The target is a mycobacterial protein annotated as containing a putative transposase helix-turn-helix domain, and the sequence used here may be just one domain of it. Its site was largely helical, with acidic, polar and nonpolar side chains lying close together.

Target sequence: MFRLRPTARQHVALAACVDSHRELYNAALQERRDAWAHSKTGINYGDQSAQLSEIRSMRPDQAQWSFSSQQAALRRLNKAFAGFFRRVKAGRTPGYPRFKGKARFDSVQWPKDGDGARWLPDQRRVYLQGIGQVKVHLHRQVQGRVKTIQV

Starting binder, a minibinder of 86 residues: DEEIQKEIDKTIEEIEKLLDKFEKLVEENSGENTKEKYKVKFVLKYVLSLFEDGEYDGHKPTEEQKKKLEELYKRYKELVEKFKKQ

Computed backbone of the complex, before any changes:
């Protein structure tokens, strides 16, 4: 496990990054919920992921963050709805996946090293798109290849 | 800043174009375009929410821009209500 040692400016940027991803998650959740409740229409990950480029072109504050981390947020939502639909198919009447407040959405995942995030072991830093190179305090030496970064 | 004001104007223009598209889809009232209606609605909601706090990336829209955004948001709500009645 890594501990980040951001500057004050980076800390503000990290908070904004998490808030932006939480906003995306909640907005996508609302749309899936509305479509199913109103029209029994299943909006899936592919439907919402395909919209990211258009969203980013219209909201520069969202375009500053990693594209793949935003896809990861949508995949997280897709997993929640997979559980919901599995229960519906089993004849149950489950509640919808819940909106995430700040306390329930407190991390961002970069699923692919080199795509919006890059581990820099020689410098003990991690680069995060929109934030910069953040110092890392390692409790243990990292062995092997880093595939996924989560803050 | 002048660059931020230009970005706000551009975003307002794109919202209006997307509302035109949403209106056309809603008026067609076709079962085949139900997913497309939700996709356009989602983008519209998400982009309009940028202005809910009265700021764009830490900058305030002009009073003229605010008035236009209020008109676009009203139009959006009317189209959503029409869509919900389908």
């Amino acid at each position: 496990m890594f501990r980040l040692r951001p500057t004050a400016r980076q800390h503000v940027a990290l908070a904004a990054c998490v808030d932006s991803h939480r906003e995306l998650y909640n907005a996508a959740l609302q749309e899936r919920r509305d479509a199913w409740a109103h029209s029994k229409t299943g909006i899936n990950y592919g439907d919402q992921s395909a919209q990211l480029s258009e969203i980013r072109s219209m909201r520069p504050d969202q375009a500053q963050w990693s594209f793949s981390s935003q896809q990861a947020a949508l995949r997280r939502l897709n997993k929640a709805f997979a559980g919901f639909f599995r229960r519906v198919k089993a004849g149950r009447t489950p509640g919808y996946p819940r909106f995430k407040g700040k306390a329930r959405f407190d991390s961002v995942q970069w699923p692919k090293d080199g795509d919006g995030a890059r581990w820099l072991p020689d410098q003990r830093r991690v680069y995060l798109q929109g934030i910069g190179q953040v110092k890392v305090h390692l409790h243990r030496q990292v062995q092997g290849r880093v595939k996924t970064i989560q803050v | 800043d002048e660059e931020i004001q230009k970005e706000i104007d551009k975003t307002i223009e794109e919202i209006e174009k997307l509302l035109d598209k949403f209106e056309k889809l809603v008026e067609e009232n076709s079962g085949e375009n139900t997913k497309e209606k939700y996709k356009v609605k989602f983008v519209l909601k998400y982009v309009l929410s940028l202005f809910e706090d009265g700021e764009y990336d830490g900058h305030k829209p002009t009073e003229e821009q605010k008035k236009k955004l209020e008109e676009l948001y009203k139009r959006y709500k009317e189209l959503v209500e029409k869509f919900k009645k389908q």

The site ran from target Glu23 to Gln62. The binder met it mainly with its second helix, with smaller contributions from its first and third helices and a loop. All complexes described here were modeled, and the binding outcomes are predictions drawn from those models, not measurements. Each variant was made from, and compared with, the best design so far.

With Y38H in place, predicted binding rose. On the binder's second helix, Tyr38 had rested against target Asp34, Ala35 and Ser39, hydrogen bonding to the serine. Histidine kept that bond and the Ala35 contact, but exchanged Asp34 for Thr41. A smaller ring that could still hydrogen bond apparently suited this polar end of the site. The substitution was carried forward.

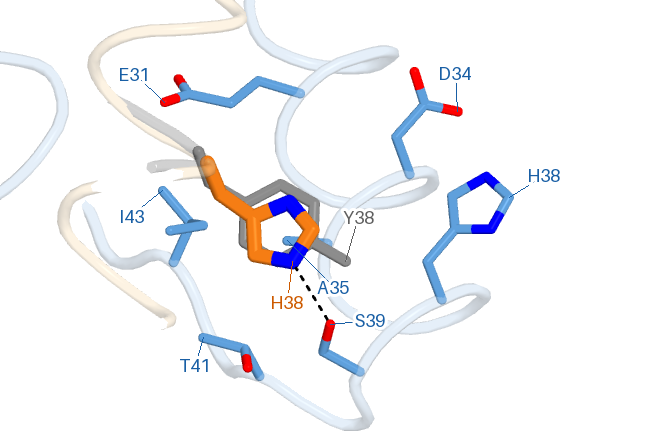
Y38H near target Asp34, Ala35, Ser39 and Thr41, with the old side chain gray, the new one orange and target residues blue. The close-ups each come from a single predicted structure, whose polar contacts are dashed; the text goes by what most predictions agree on, which may be fewer bonds.

For K45E/V47N, the predicted outcome was a large loss of affinity. In the second helix, Lys45 had only grazed target Gln30 and Asp34, but glutamate put a negative charge near that aspartate. Asn47 still met target Met58, now with a polar amide in place of valine's hydrocarbon. Binder Phe42, Val43 and Tyr46 also lost some packing. Charge repulsion, a poorer match to methionine, or both could have been responsible, and the pair was dropped.

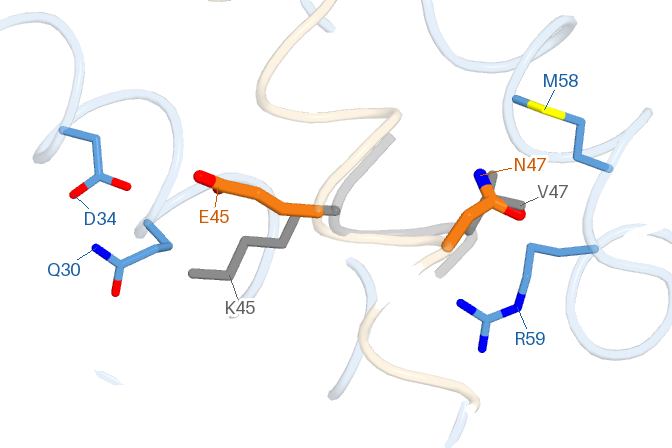
K45E/V47N beside target Gln30, Asp34, Met58 and Arg59.

Predicted affinity for the target improved after T11I. Thr11, in the first helix, had scarcely reached target Met58, whereas isoleucine packed against target Pro60, plausibly a good partner for a larger nonpolar side chain. Elsewhere, binder Tyr46 gained a hydrogen bond to target Glu23, although it and Phe42 gave up some packing. Ile11 was retained.

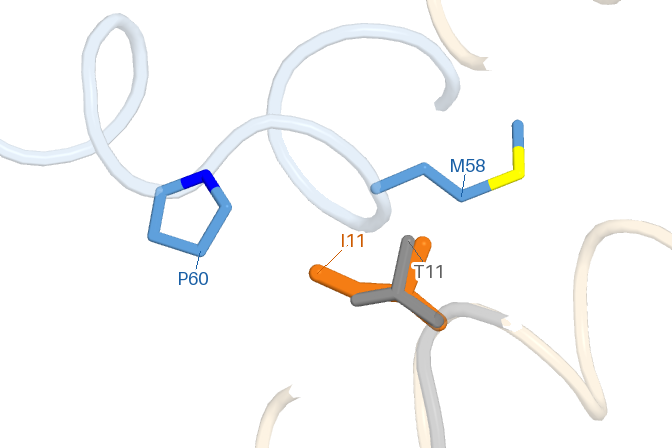
T11I with target Met58 and Pro60.

With K84L in place, modeled binding stayed about level. Lysine and leucine both lay against target His38 from the third helix, suggesting that the charge mattered little there. The binder's own His38 lost touch with target Thr41. Lys84 was kept.

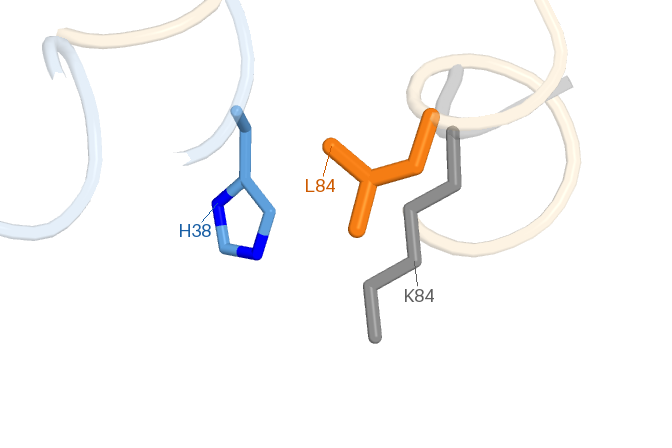
K84L next to target His38.

For E14D/Y46F, the prediction was a gain of affinity. Asp14, in the first helix, maintained the glutamate's contact with target Met58. In the second helix, removing the Tyr46 hydroxyl cost hydrogen bonds to target Glu23 and Gln62. Phenylalanine nevertheless packed against both, added Leu24, and preserved the contacts with Ala27 and Ile55 and the backbone hydrogen bond to Arg59. Binder Phe42 also regained target Ala28. Closer nonpolar packing may have outweighed the lost bonds, but neither substitution was tested alone. Both entered the best design so far.

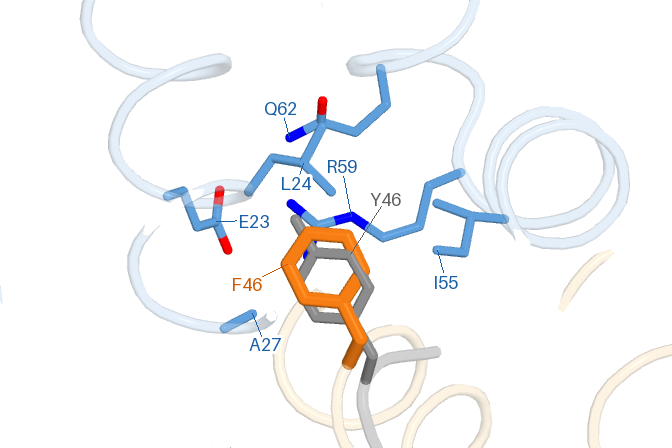
Y46F, from E14D/Y46F, among target Glu23, Leu24, Ala27, Ile55, Arg59 and Gln62.

Computed affinity was greatly reduced after F46A. Of the ring's many neighbors on the target, alanine packed only against Ile55, though the backbone bond to Arg59 survived. Farther along the helix, binder Lys35 and Lys39 lost hydrogen bonds, while His38 and Lys41 found new polar contacts with target Glu31. A methyl group presumably left too much of the ring's space empty. Phe46 stayed.

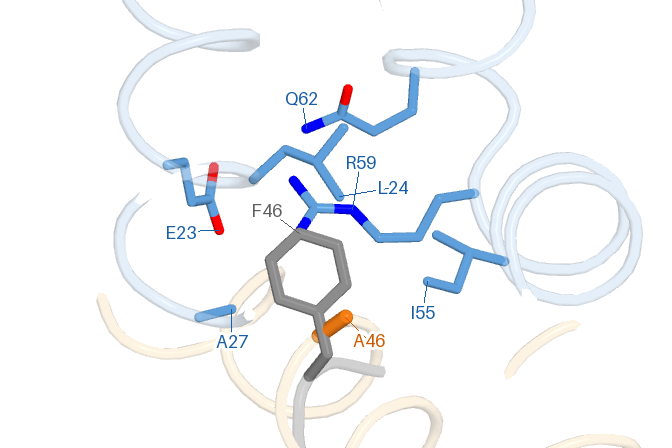
F46A facing target Glu23, Leu24, Ala27, Ile55, Arg59 and Gln62.

With K39G/F42I in place, predicted binding held roughly steady. Both positions lay in the second helix. Glycine gave up the Lys39 salt bridge to target Asp47 and its side-chain packing, keeping only a backbone hydrogen bond to Gln51. Phe42 had spanned target Ala27, Ala28, Glu31, Gln51 and Ile55, while isoleucine reached Ala27, Gln30 and Glu31. The contacts did not explain why these losses cost so little. Neither substitution was adopted.

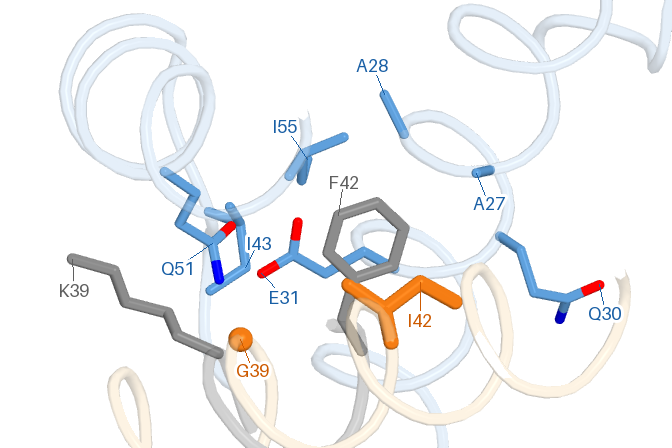
K39G/F42I near target Ala27, Gln30, Glu31, Gln51 and Ile55.

For F42I alone, the predicted outcome was essentially no change in affinity. Isoleucine lay against target Gln30 and Glu31, without the ring's reach to the alanines, Gln51 or Ile55. An aromatic side chain thus seemed dispensable here, at least when a sizable hydrophobic one replaced it. With nothing gained, Phe42 remained.

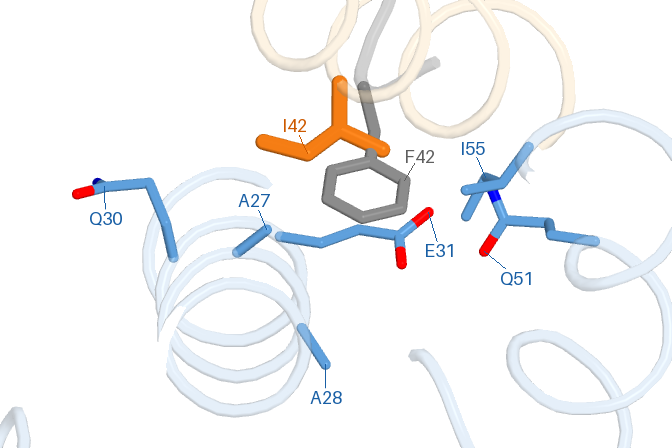
F42I with target Ala27, Ala28, Gln30, Glu31, Gln51 and Ile55.

Expected affinity was about unchanged after K84L was introduced into the current design. Lys84 by now only brushed target His38. Leucine restored the packing, but binder His38 again lost target Thr41. This contact from the third helix appeared peripheral, and the substitution was set aside.

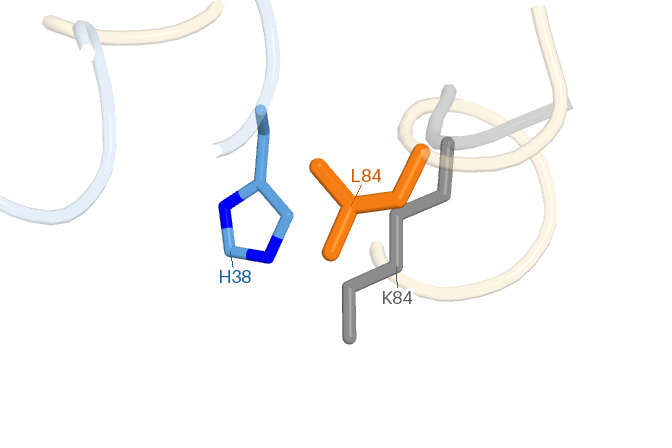
K84L alongside target His38.

With P61L in place, modeled binding stayed much the same. Neither proline nor leucine at this binder loop position made lasting contact with the target, so the added hydrophobic surface had no evident partner. Pro61 was kept.

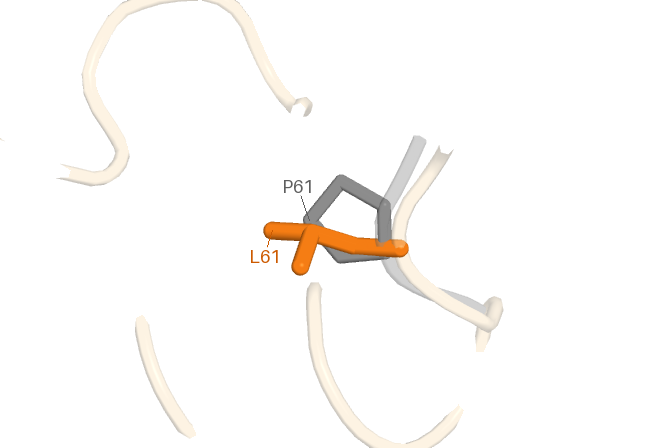
P61L, with no target residue close enough to be drawn.

For T34K/F42I, the prediction was a loss of affinity. In the second helix, Lys34 merely skirted target Ser39 and Thr41, as threonine had. Ile42 again fell short of target Gln51 and Ile55, and binder His38 and Val43 lost packing on Thr41 and Glu54, respectively. Since F42I alone had been neutral, suspicion fell on T34K or on the combination, although the contacts offered no clear cause. The variant was discarded.

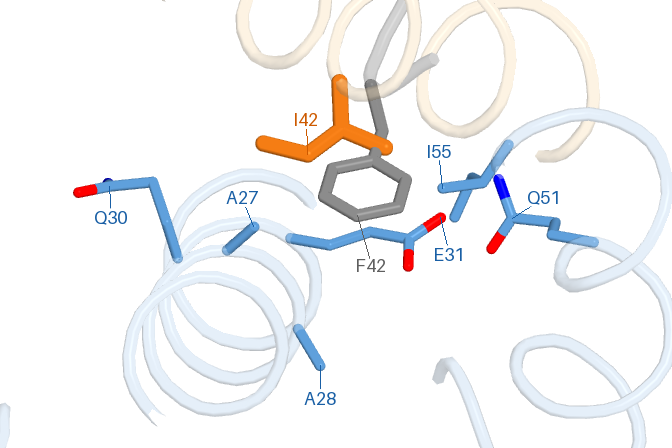
F42I, from T34K/F42I, near target Ala27, Gln30, Glu31, Gln51 and Ile55.

Predicted affinity was nearly unchanged after L50G. Leu50, in the second helix, had lain against target Arg59, which glycine hardly reached. Other contacts shifted both ways: binder Ile11 gained target Met58 as Leu18 lost it, and Tyr56 settled against target Pro60. Such adjustments may have offset the missing side chain. Leu50 was retained.

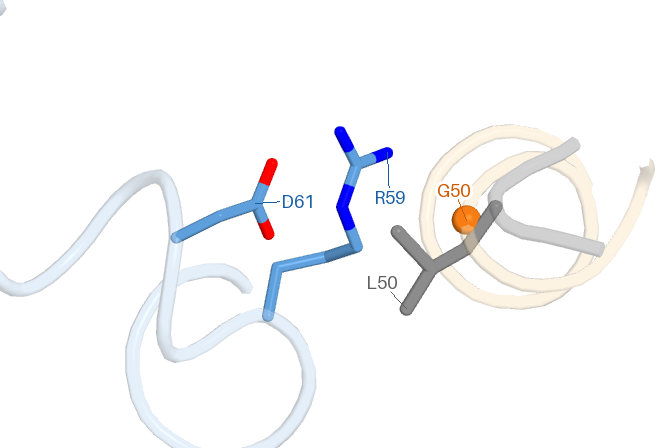
L50G beside target Arg59 and Asp61.

With K39L in place, computed binding remained about level. Leucine packed against target Ile43 and Asp47, forfeiting the salt bridge and the contacts with Gln51. Meanwhile, binder Lys41 formed a salt bridge with target Glu31, and binder His38 hydrogen bonded to the same residue. As with glycine, the positive charge at position 39 appeared replaceable. The substitution was not carried forward.

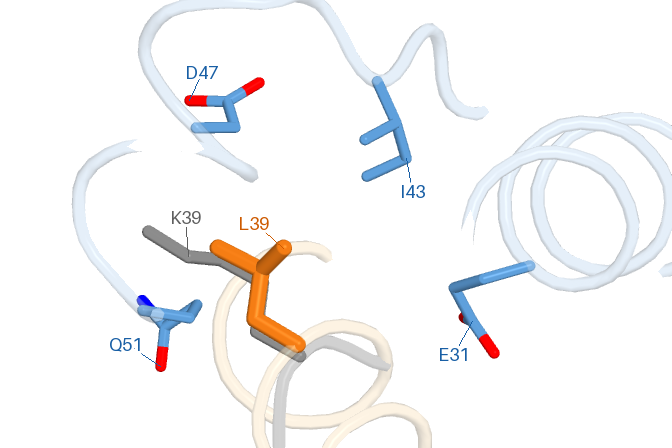
K39L among target Glu31, Ile43, Asp47 and Gln51.

For I15E/K39E, the predicted outcome was a large loss of affinity. The variant could not be placed on the target with confidence, so its contacts were unknown. Glu39 would have faced target Asp47, turning attraction into repulsion, which could explain a penalty that neutral replacements had escaped. However, Ile15 in the first helix had only a marginal contact with target Met58, and a charge there might instead have disturbed the binder's own packing. Both substitutions were dropped.

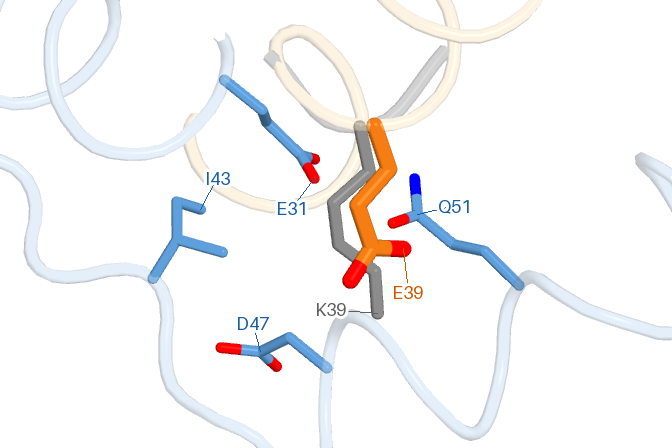
K39E, from I15E/K39E laid onto the earlier design's pose, near target Glu31, Ile43, Asp47 and Gln51.

Modeled affinity was about the same after Y56F. Phenylalanine at this loop position packed against target Pro60, which tyrosine had only brushed, and binder Ile15 and Val43 gained contacts with target Met58 and Gln51. Aromatic rings often pair well with proline, but the extra packing brought no evident benefit. Tyr56 stayed.

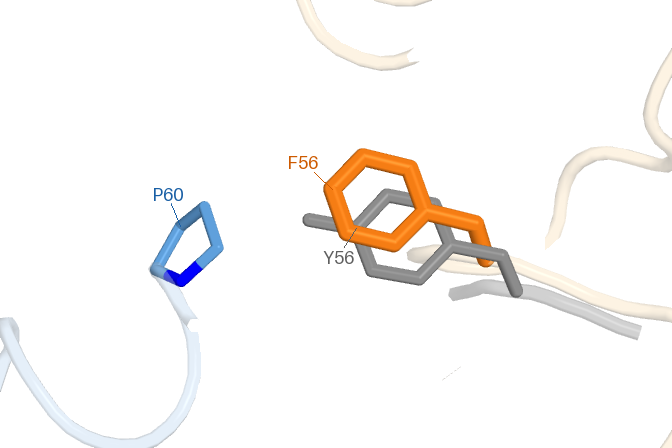
Y56F next to target Pro60.

With H38M in place, predicted binding fell. Methionine touched target Ala35 and His38, but lost Thr41 and the hydrogen bond to Ser39. Tyrosine and histidine had both made that bond, whereas the Thr41 contact had disappeared harmlessly in other variants, so the bond was the likelier reason. The binder kept His38.

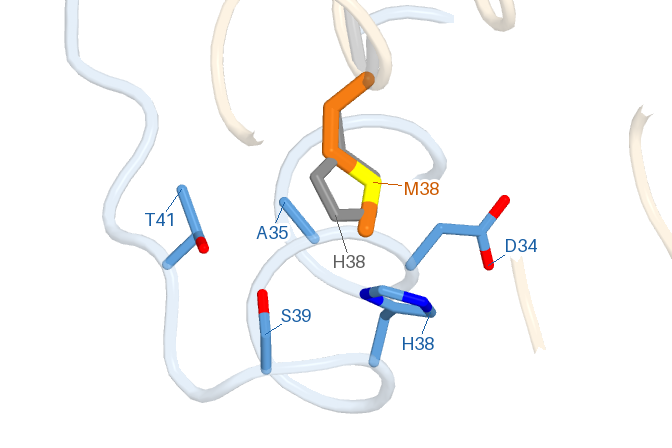
H38M near target Ala35, His38, Ser39 and Thr41.

The best design overall carried T11I/E14D/Y38H/Y46F. Its predicted binding was far better than that of the starting binder, and its interface was modeled with confidence. In that model, the first helix met target Pro60 through Glu7 rather than Ile11, leaving the reason for the isoleucine's benefit uncertain.

Final binder: DEEIQKEIDKIIEDIEKLLDKFEKLVEENSGENTKEKHKVKFVLKFVLSLFEDGEYDGHKPTEEQKKKLEELYKRYKELVEKFKKQ

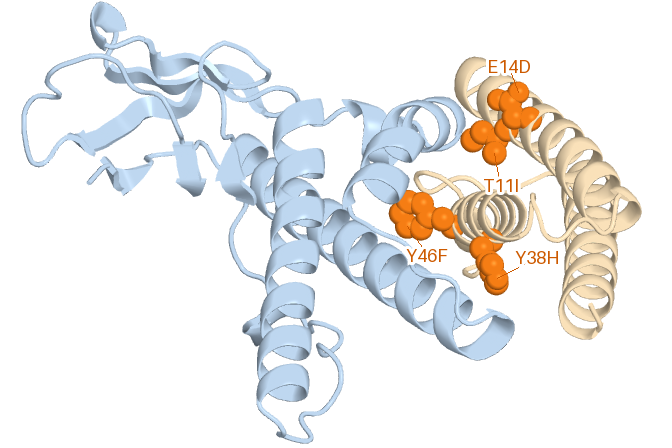
The whole final complex, with the target pale blue, the binder pale orange and the side chains that differ from the start as orange spheres.

The predictions favored an interface carried by the binder's second helix. Position 46 called for a large aromatic side chain against target Leu24, Ala27 and Ile55, with phenylalanine in the best design. Position 38 did best with histidine, a compact ring able to hydrogen bond to target Ser39. Position 42 accepted either phenylalanine or isoleucine, and in the first helix isoleucine was preferred to threonine at position 11. Binder Asp14, Leu18 and Val47 covered target Met58, while Lys35 and Lys39 paired with target Asp47, although Lys39 could give way to a neutral residue. The substitutions at positions 50, 56, 61 and 84 made little difference.

The predictions argued against a small side chain at position 46 and against methionine at 38. More tentatively, because these came only in pairs, they disfavored acidic residues at 39 and 45, near target Asp47 and Asp34, polar replacements for Ile15 and Val47, and lysine at 34.